# Shaping a minibinder for a nuclear transport factor 2 family protein

The binder covers an exposed strand edge on its target, together with part of a neighbouring strand and the helix ends and loops on either side. The target is a nuclear transport factor 2 family protein from Alphaproteobacteria, and the binder is a 73-residue miniprotein whose third strand pairs with that edge.

Target sequence: MDKIHLAQFAEATAHNDPDTAFKHVSEHIVLHSPIFDDAFIGKAEVRRVIQAVKSIVDATARTGIAEGDDRVVVFNTITLGGVSAETAELIQVDADGLIDRITVMWRPLRALLEGQGRLAGLLGRDR

Starting binder: SRLERLKRALEAQAKKRGVPIARIAKENGAVIITTPKGDNVQVNNKEDVPITDESLNRMVDTVQAAVDADAAQ

Computed backbone of the complex, before any changes:
Amino acid sequence: MDKIHLAQFAEATAHNDPDTAFKHVSEHIVLHSPIFDDAFIGKAEVRRVIQAVKSIVDATARTGIAEGDDRVVVFNTITLGGVSAETAELIQVDADGLIDRITVMWRPLRALLEGQGRLAGLLGRDR
Amino acid sequence: SRLERLKRALEAQAKKRGVPIARIAKENGAVIITTPKGDNVQVNNKEDVPITDESLNRMVDTVQAAVDADAAQ
Repeated sequence: MDKIHLAQFAEATAHNDPDTAFKHVSEHIVLHSPIFDDAFIGKAEVRRVIQAVKSIVDATARTGIAEGDDRVVVFNTITLGGVSAETAELIQVDADGLIDRITVMWRPLRALLEGQGRLAGLLGRDR
Repeated sequence: SRLERLKRALEAQAKKRGVPIARIAKENGAVIITTPKGDNVQVNNKEDVPITDESLNRMVDTVQAAVDADAAQ
């Protein structure tokens, strides 16, 4: 798998540079939330969602990575609102190596509830 | 600046707790803390989160998680 876009996305994200990061994302990207049922679709919408999540997160640390042929899973610890979460982000690429799917998973439930409470209004979603 | 205050407070809190840091810097409006093995932790500069021992300890807990993950590799 050509991982140049994944690597550049990860590097730009690690330096808080979404303009550079999103050059490596497909226009047809789909993001599956750990909280909300319906997917977020499209590059602009997914960027809005990621920025909203960053606005409620105090700190993020990468704690592991697992690589496959056309995907990676990035493990993090995050803190928000007095709680901590362990997260996994499954990041998949299309045939051109552009990021076209992100599936986000969090634990424990307390962190999901804190995230839902803070994000519902920002994203215009109940559930 | 609040970002500078946050950076200095995080550095002091990590030192107080004995959590090792190779580098701490302000980058693109966030504080970036680098572990001895070179992994980055991003601390967001959120003006609605007061800089207190409690908030700093949660952020340093996140740095400790990265350090612990480095040790497991």

All structures and effects described here come from computation, not from experiment. Each candidate is made from, and compared with, the best design so far, called the parent.

## 1. K46R

Is predicted binding impaired by K46R? Not at all; it is enhanced.

In a binder loop, Lys46 hydrogen-bonds to the backbone of target Ser55 and Ile56 and forms a salt bridge with Asp58. Arginine keeps these links and also rests against Ser55. Its broader charged tip may fit this site better, despite the target's positive Arg118 nearby. The mutation is kept.

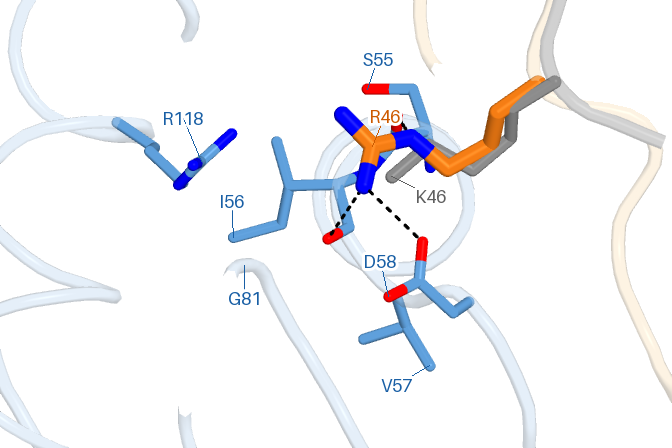
K46R near target Ser55, Ile56, Asp58 and Arg118, with the old side chain gray, the new one orange and target residues blue. In every panel, a dashed line is a polar contact in that particular model; a bond that most other predictions lack is treated as absent in the text.

## 2. V43W

If you tried V43W, what would you anticipate for binding? A steep predicted decline.

Val43, on the binder's third strand, only grazes target Asp58 and Ala59. With tryptophan, the complex cannot be modelled reliably, so there are no new contacts to interpret. The ring may simply be too bulky for this spot. Valine stays.

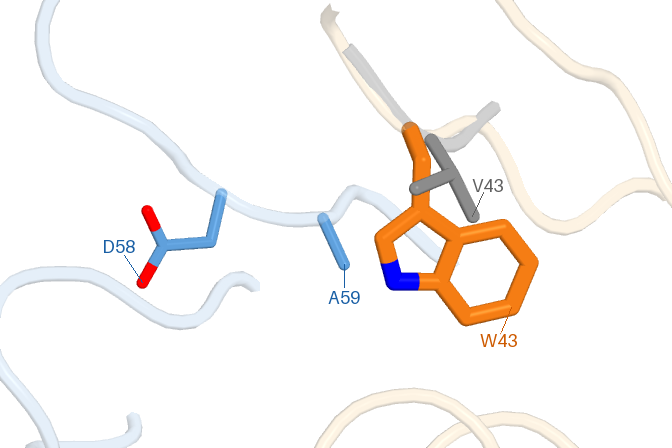
V43W beside target Asp58 and Ala59.

## 3. A30V

Might the A30V candidate be expected to bind more poorly? No; it is predicted to bind better.

Both residues lie against target Asn16 from the binder's second strand, but neighbouring contacts shift. Binder Glu27 now leans on target His15, binder Asn44 gains a hydrogen bond to target Lys54, and binder Gln42 trades its bond to target Asn16 for one to the Thr13 backbone. Valine suits strands and may help settle these neighbours. It is carried forward.

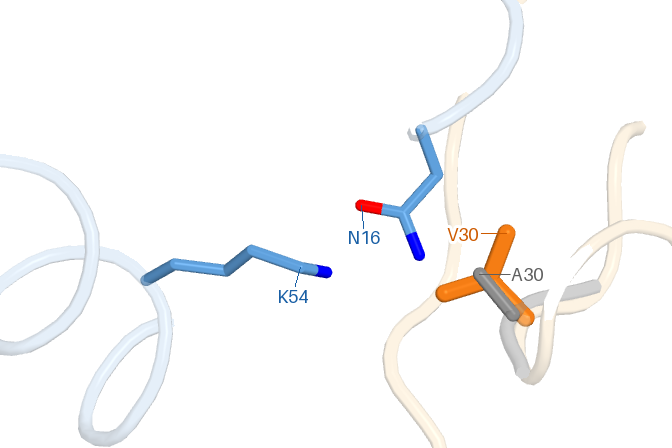
A30V with target Asn16 and Lys54.

## 4. E27D/A69E

Is this binder improved by E27D/A69E? It appears not; predicted binding worsens.

On the binder's first strand, the shorter Asp27 still hydrogen-bonds to target His15 but no longer lies against it. On the second helix, Glu69 touches target Thr63 as alanine did. Either the lost packing or the added charge could be responsible, and neither mutation is kept.

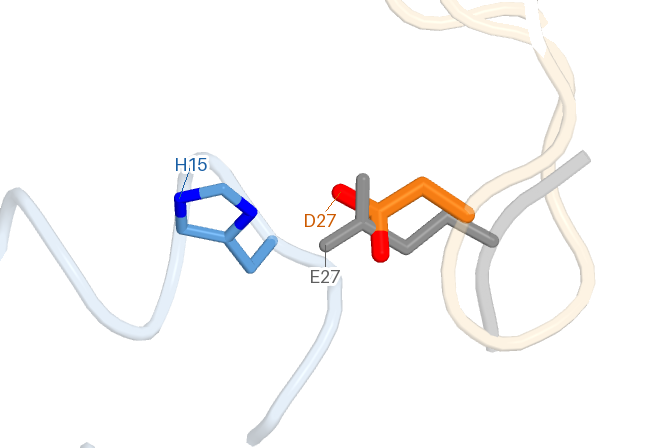
E27D beside target His15.

## 5. N44G

Where does N44G stand relative to the parent in predicted binding? Far behind it.

Binder Asn44, on the third strand, hydrogen-bonds to the backbone of target Lys54 and Val57 and to the Lys54 side chain. Glycine retains only the backbone pairing with target Asp58. Binder Ile32 gains contact with target His15, but that apparently cannot replace the amide's bonds. The parent stands.

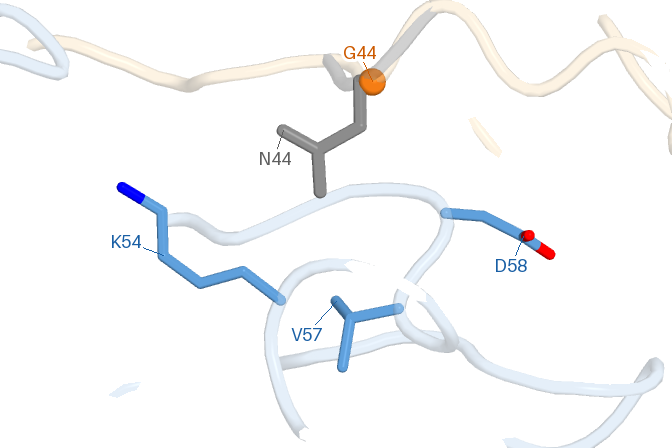
N44G with target Lys54, Val57 and Asp58.

## 6. D39N

Is binding impaired by D39N? No, it is predicted to be preserved.

Asp39, on the binder's third strand, forms a salt bridge with target Arg62 in the starting design but has no consistent contact in the parent. Asparagine merely brushes Arg62, so the charge seems to matter little. The mutation is not adopted.

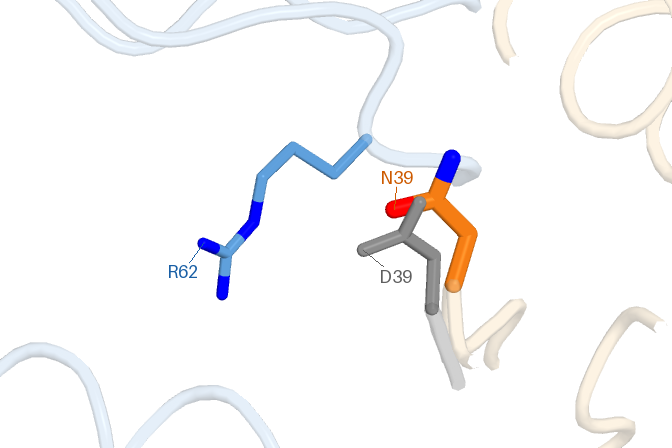
D39N near target Arg62.

## 7. N44R

What would you anticipate from N44R? A decline in computed binding.

Binder Arg44 keeps the pairing with target Asp58 and the bond to the Lys54 backbone, and adds a hydrogen bond to Asn16. However, it loses asparagine's bonds to the Val57 backbone and the Lys54 side chain, and brings positive charge close to that lysine. These costs probably outweigh the gain. Asparagine stays.

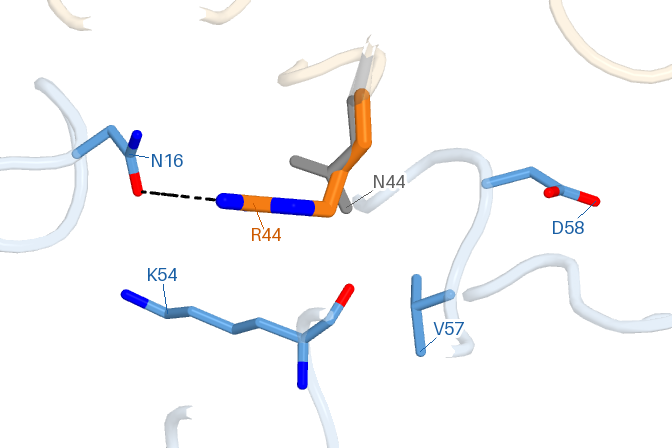
N44R among target Asn16, Lys54, Val57 and Asp58.

## 8. N44R/R46M

Might N44R/R46M bind the target more poorly? Yes, poorer binding is expected.

Binder Arg44 behaves much as before. Met46 lies against target Ile56 and Asp58, but lacks arginine's salt bridge and its bonds to the target backbone. Since N44R alone also falls behind, methionine's share of the loss is unclear. Both are dropped.

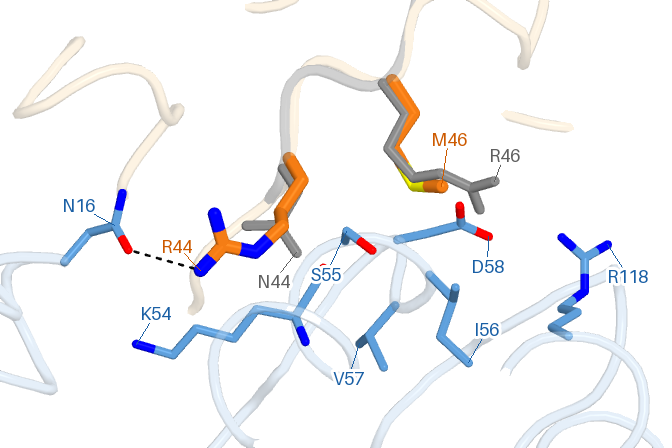
N44R/R46M with target Asn16, Lys54 through Asp58, and Arg118.

## 9. N44P

Is the binder improved by N44P? It appears not; modelled binding worsens.

Proline has neither a side-chain amide nor a backbone NH. Asparagine's bonds to target Lys54 and Val57 disappear, as does the pairing with Asp58, leaving only glancing contact. The contacts do not explain why proline costs less than glycine. The parent is unchanged.

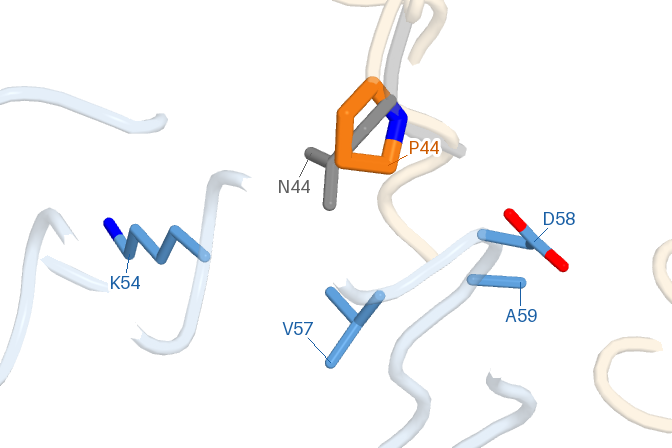
N44P beside target Lys54, Val57, Asp58 and Ala59.

## 10. Q73R

Where does Q73R stand in predicted binding? About level with the parent.

This is the binder's last residue, and neither glutamine nor arginine makes lasting contact with the target, which likely explains the indifference. Glutamine stays.

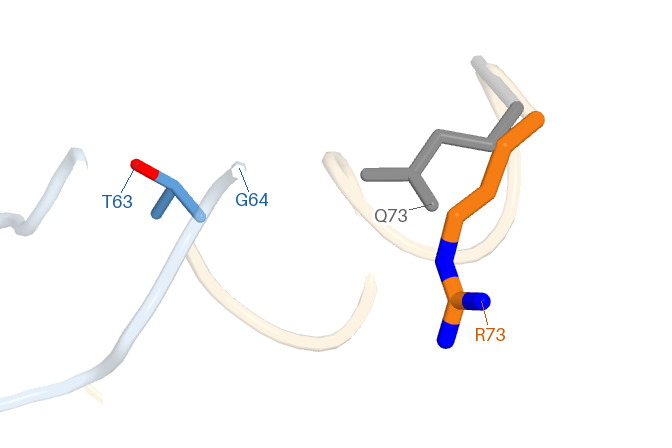
Q73R with target Thr63 and Gly64.

## 11. E27T/R46E

Is predicted binding impaired by E27T/R46E? Yes, severely.

Binder Thr27 loses glutamate's hold on target His15. Binder Glu46 only skims target Ser55, giving up the backbone bonds and the salt bridge to Asp58, which its negative charge may now repel. Binder Asn44 also loses its bonds to target Lys54. With separate patches disrupted together, the blame cannot be divided. Neither mutation is kept.

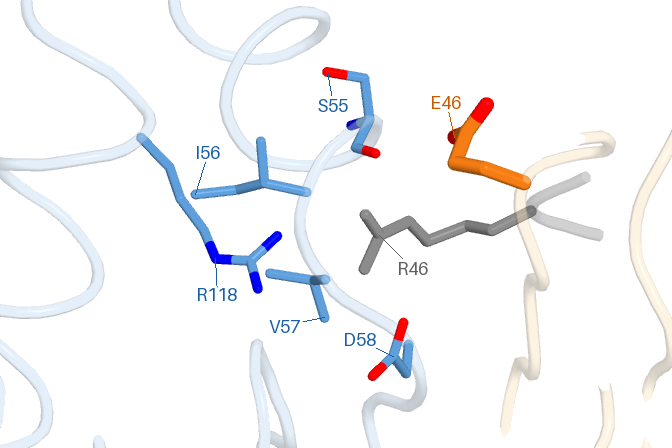
R46E near target Ser55 through Asp58 and Arg118.

## 12. Q42S/N44K

If you tried Q42S/N44K, what would you expect? A large drop in predicted binding.

The binder's third strand still pairs with target Thr60 and Asp58. But Ser42 loses glutamine's bond to the target's Thr13 backbone and its contact with Asn16, while Lys44 lies against target Lys54 and Asp58 without asparagine's side-chain bonds. Strand pairing seems to need support from the side chains, though neither mutation is tested alone. Both are discarded.

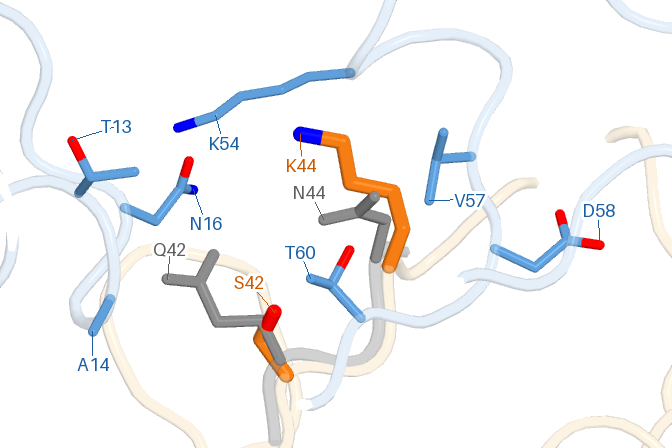
Q42S/N44K with target Thr13, Asn16, Lys54, Asp58 and Thr60.

## 13. N40L/R58F

Might N40L/R58F be expected to bind more poorly? No; better binding is predicted.

On the binder's third strand, Asn40 hardly reaches target Thr60 through Arg62, whereas leucine settles against target Ala14 and His15. On the second helix, Phe58 covers target Thr79 and Gly82 as arginine did. Leucine's new nonpolar contact is a plausible cause, but phenylalanine may contribute too. Both pass into the new parent.

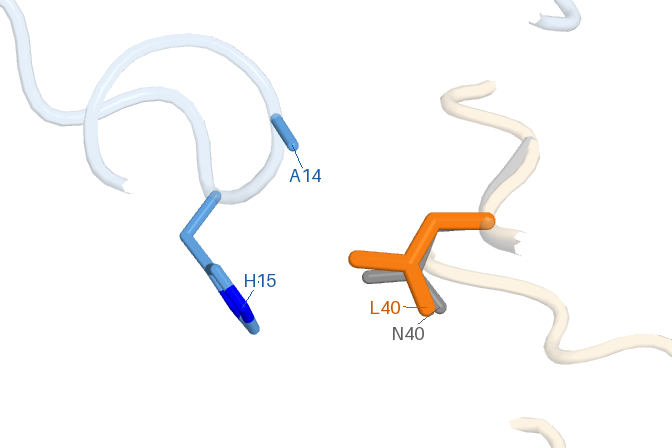
N40L beside target Ala14 and His15.

## 14. V49T

Is this binder improved by V49T? It appears so; predicted binding strengthens.

In a binder loop, Val49 scarcely meets target Asp58. Threonine is similar in size but carries a hydroxyl, and it both touches Asp58 and hydrogen-bonds to it. Binder Arg46 loses its bond to the target's Ile56 backbone but gains contact with Ser55, Val57 and Asp58. A polar partner probably suits the aspartate better than a methyl group does. The mutation is kept.

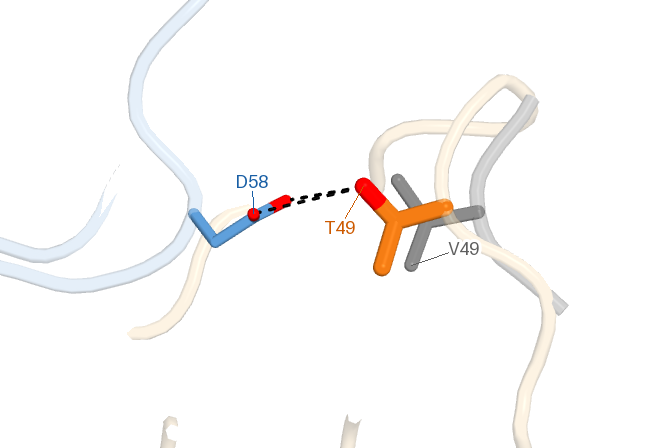
V49T next to target Asp58.

## 15. F58Y

How does F58Y compare with the parent in computed binding? The two are roughly level.

Binder Tyr58 still touches target Gly82 but loses phenylalanine's contact with Thr79, and binder Thr62 loses its hydrogen bond to that same threonine. The contacts do not show why these losses cost so little. Phenylalanine stays.

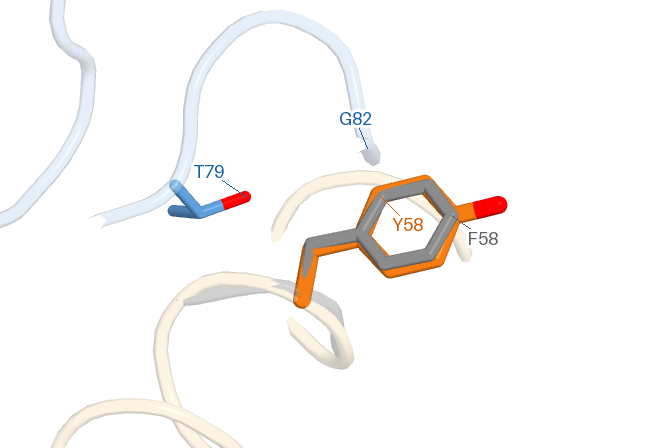
F58Y with target Thr79 and Gly82.

## 16. N44W

Is binding impaired by N44W? Yes, a large loss is predicted.

Binder Trp44 spreads over target Asn16, Lys54, Val57 and Asp58 and keeps the strand pairing, but asparagine's side-chain bonds vanish. Binder Gln42 also loses its bond to target Lys54 and its contact with Asn16. Broader packing seems a poor substitute for well-placed hydrogen bonds here, and the mutation is dropped.

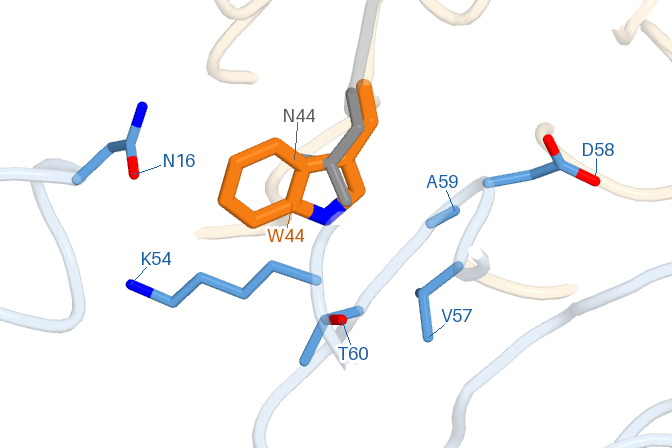
N44W among target Asn16, Lys54 and Val57 through Thr60.

## What does this target want from a binder?

The best design carries A30V/N40L/K46R/V49T/R58F and is predicted to bind far better than the start, with a confidently modelled interface.

Final binder: SRLERLKRALEAQAKKRGVPIARIAKENGVVIITTPKGDLVQVNNREDTPITDESLNFMVDTVQAAVDADAAQ

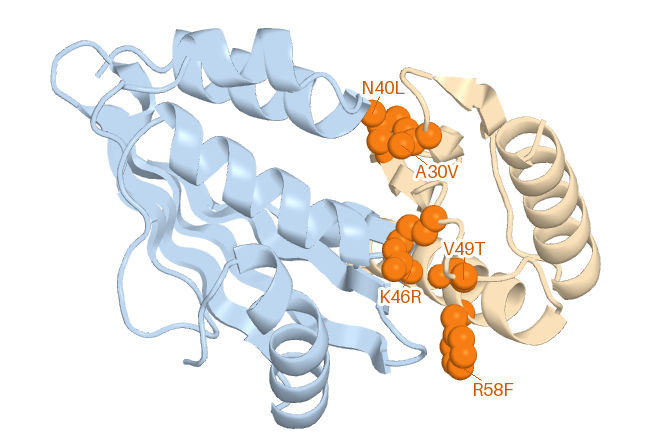
The final complex, with the target pale blue, the binder pale orange and side chains that differ from the start as orange spheres.

The predictions favor a binder strand that pairs with target Asp58 and Thr60 and is secured by polar side chains. Binder Asn44 is the clearest case: its compact amide bonds to target Lys54 and Val57, and glycine, proline, arginine and tryptophan all fare worse. Binder Gln42 and Glu27 reach the target's Thr13 to Asn16 patch and seem to need their length, although they are changed only in pairs with other mutations.

Around target Asp58, the predictions favor arginine at binder position 46 and threonine's small hydroxyl-bearing side chain at 49. They also favor nonpolar residues on the flanks: valine at 30 and, as a pair, leucine at 40 and phenylalanine at 58, where tyrosine does about as well. Binder positions 39 and 73 tolerate the changes tried. The changes to avoid are replacing Asn44, putting a bulky ring at 43 and, probably, reversing the charge at 46.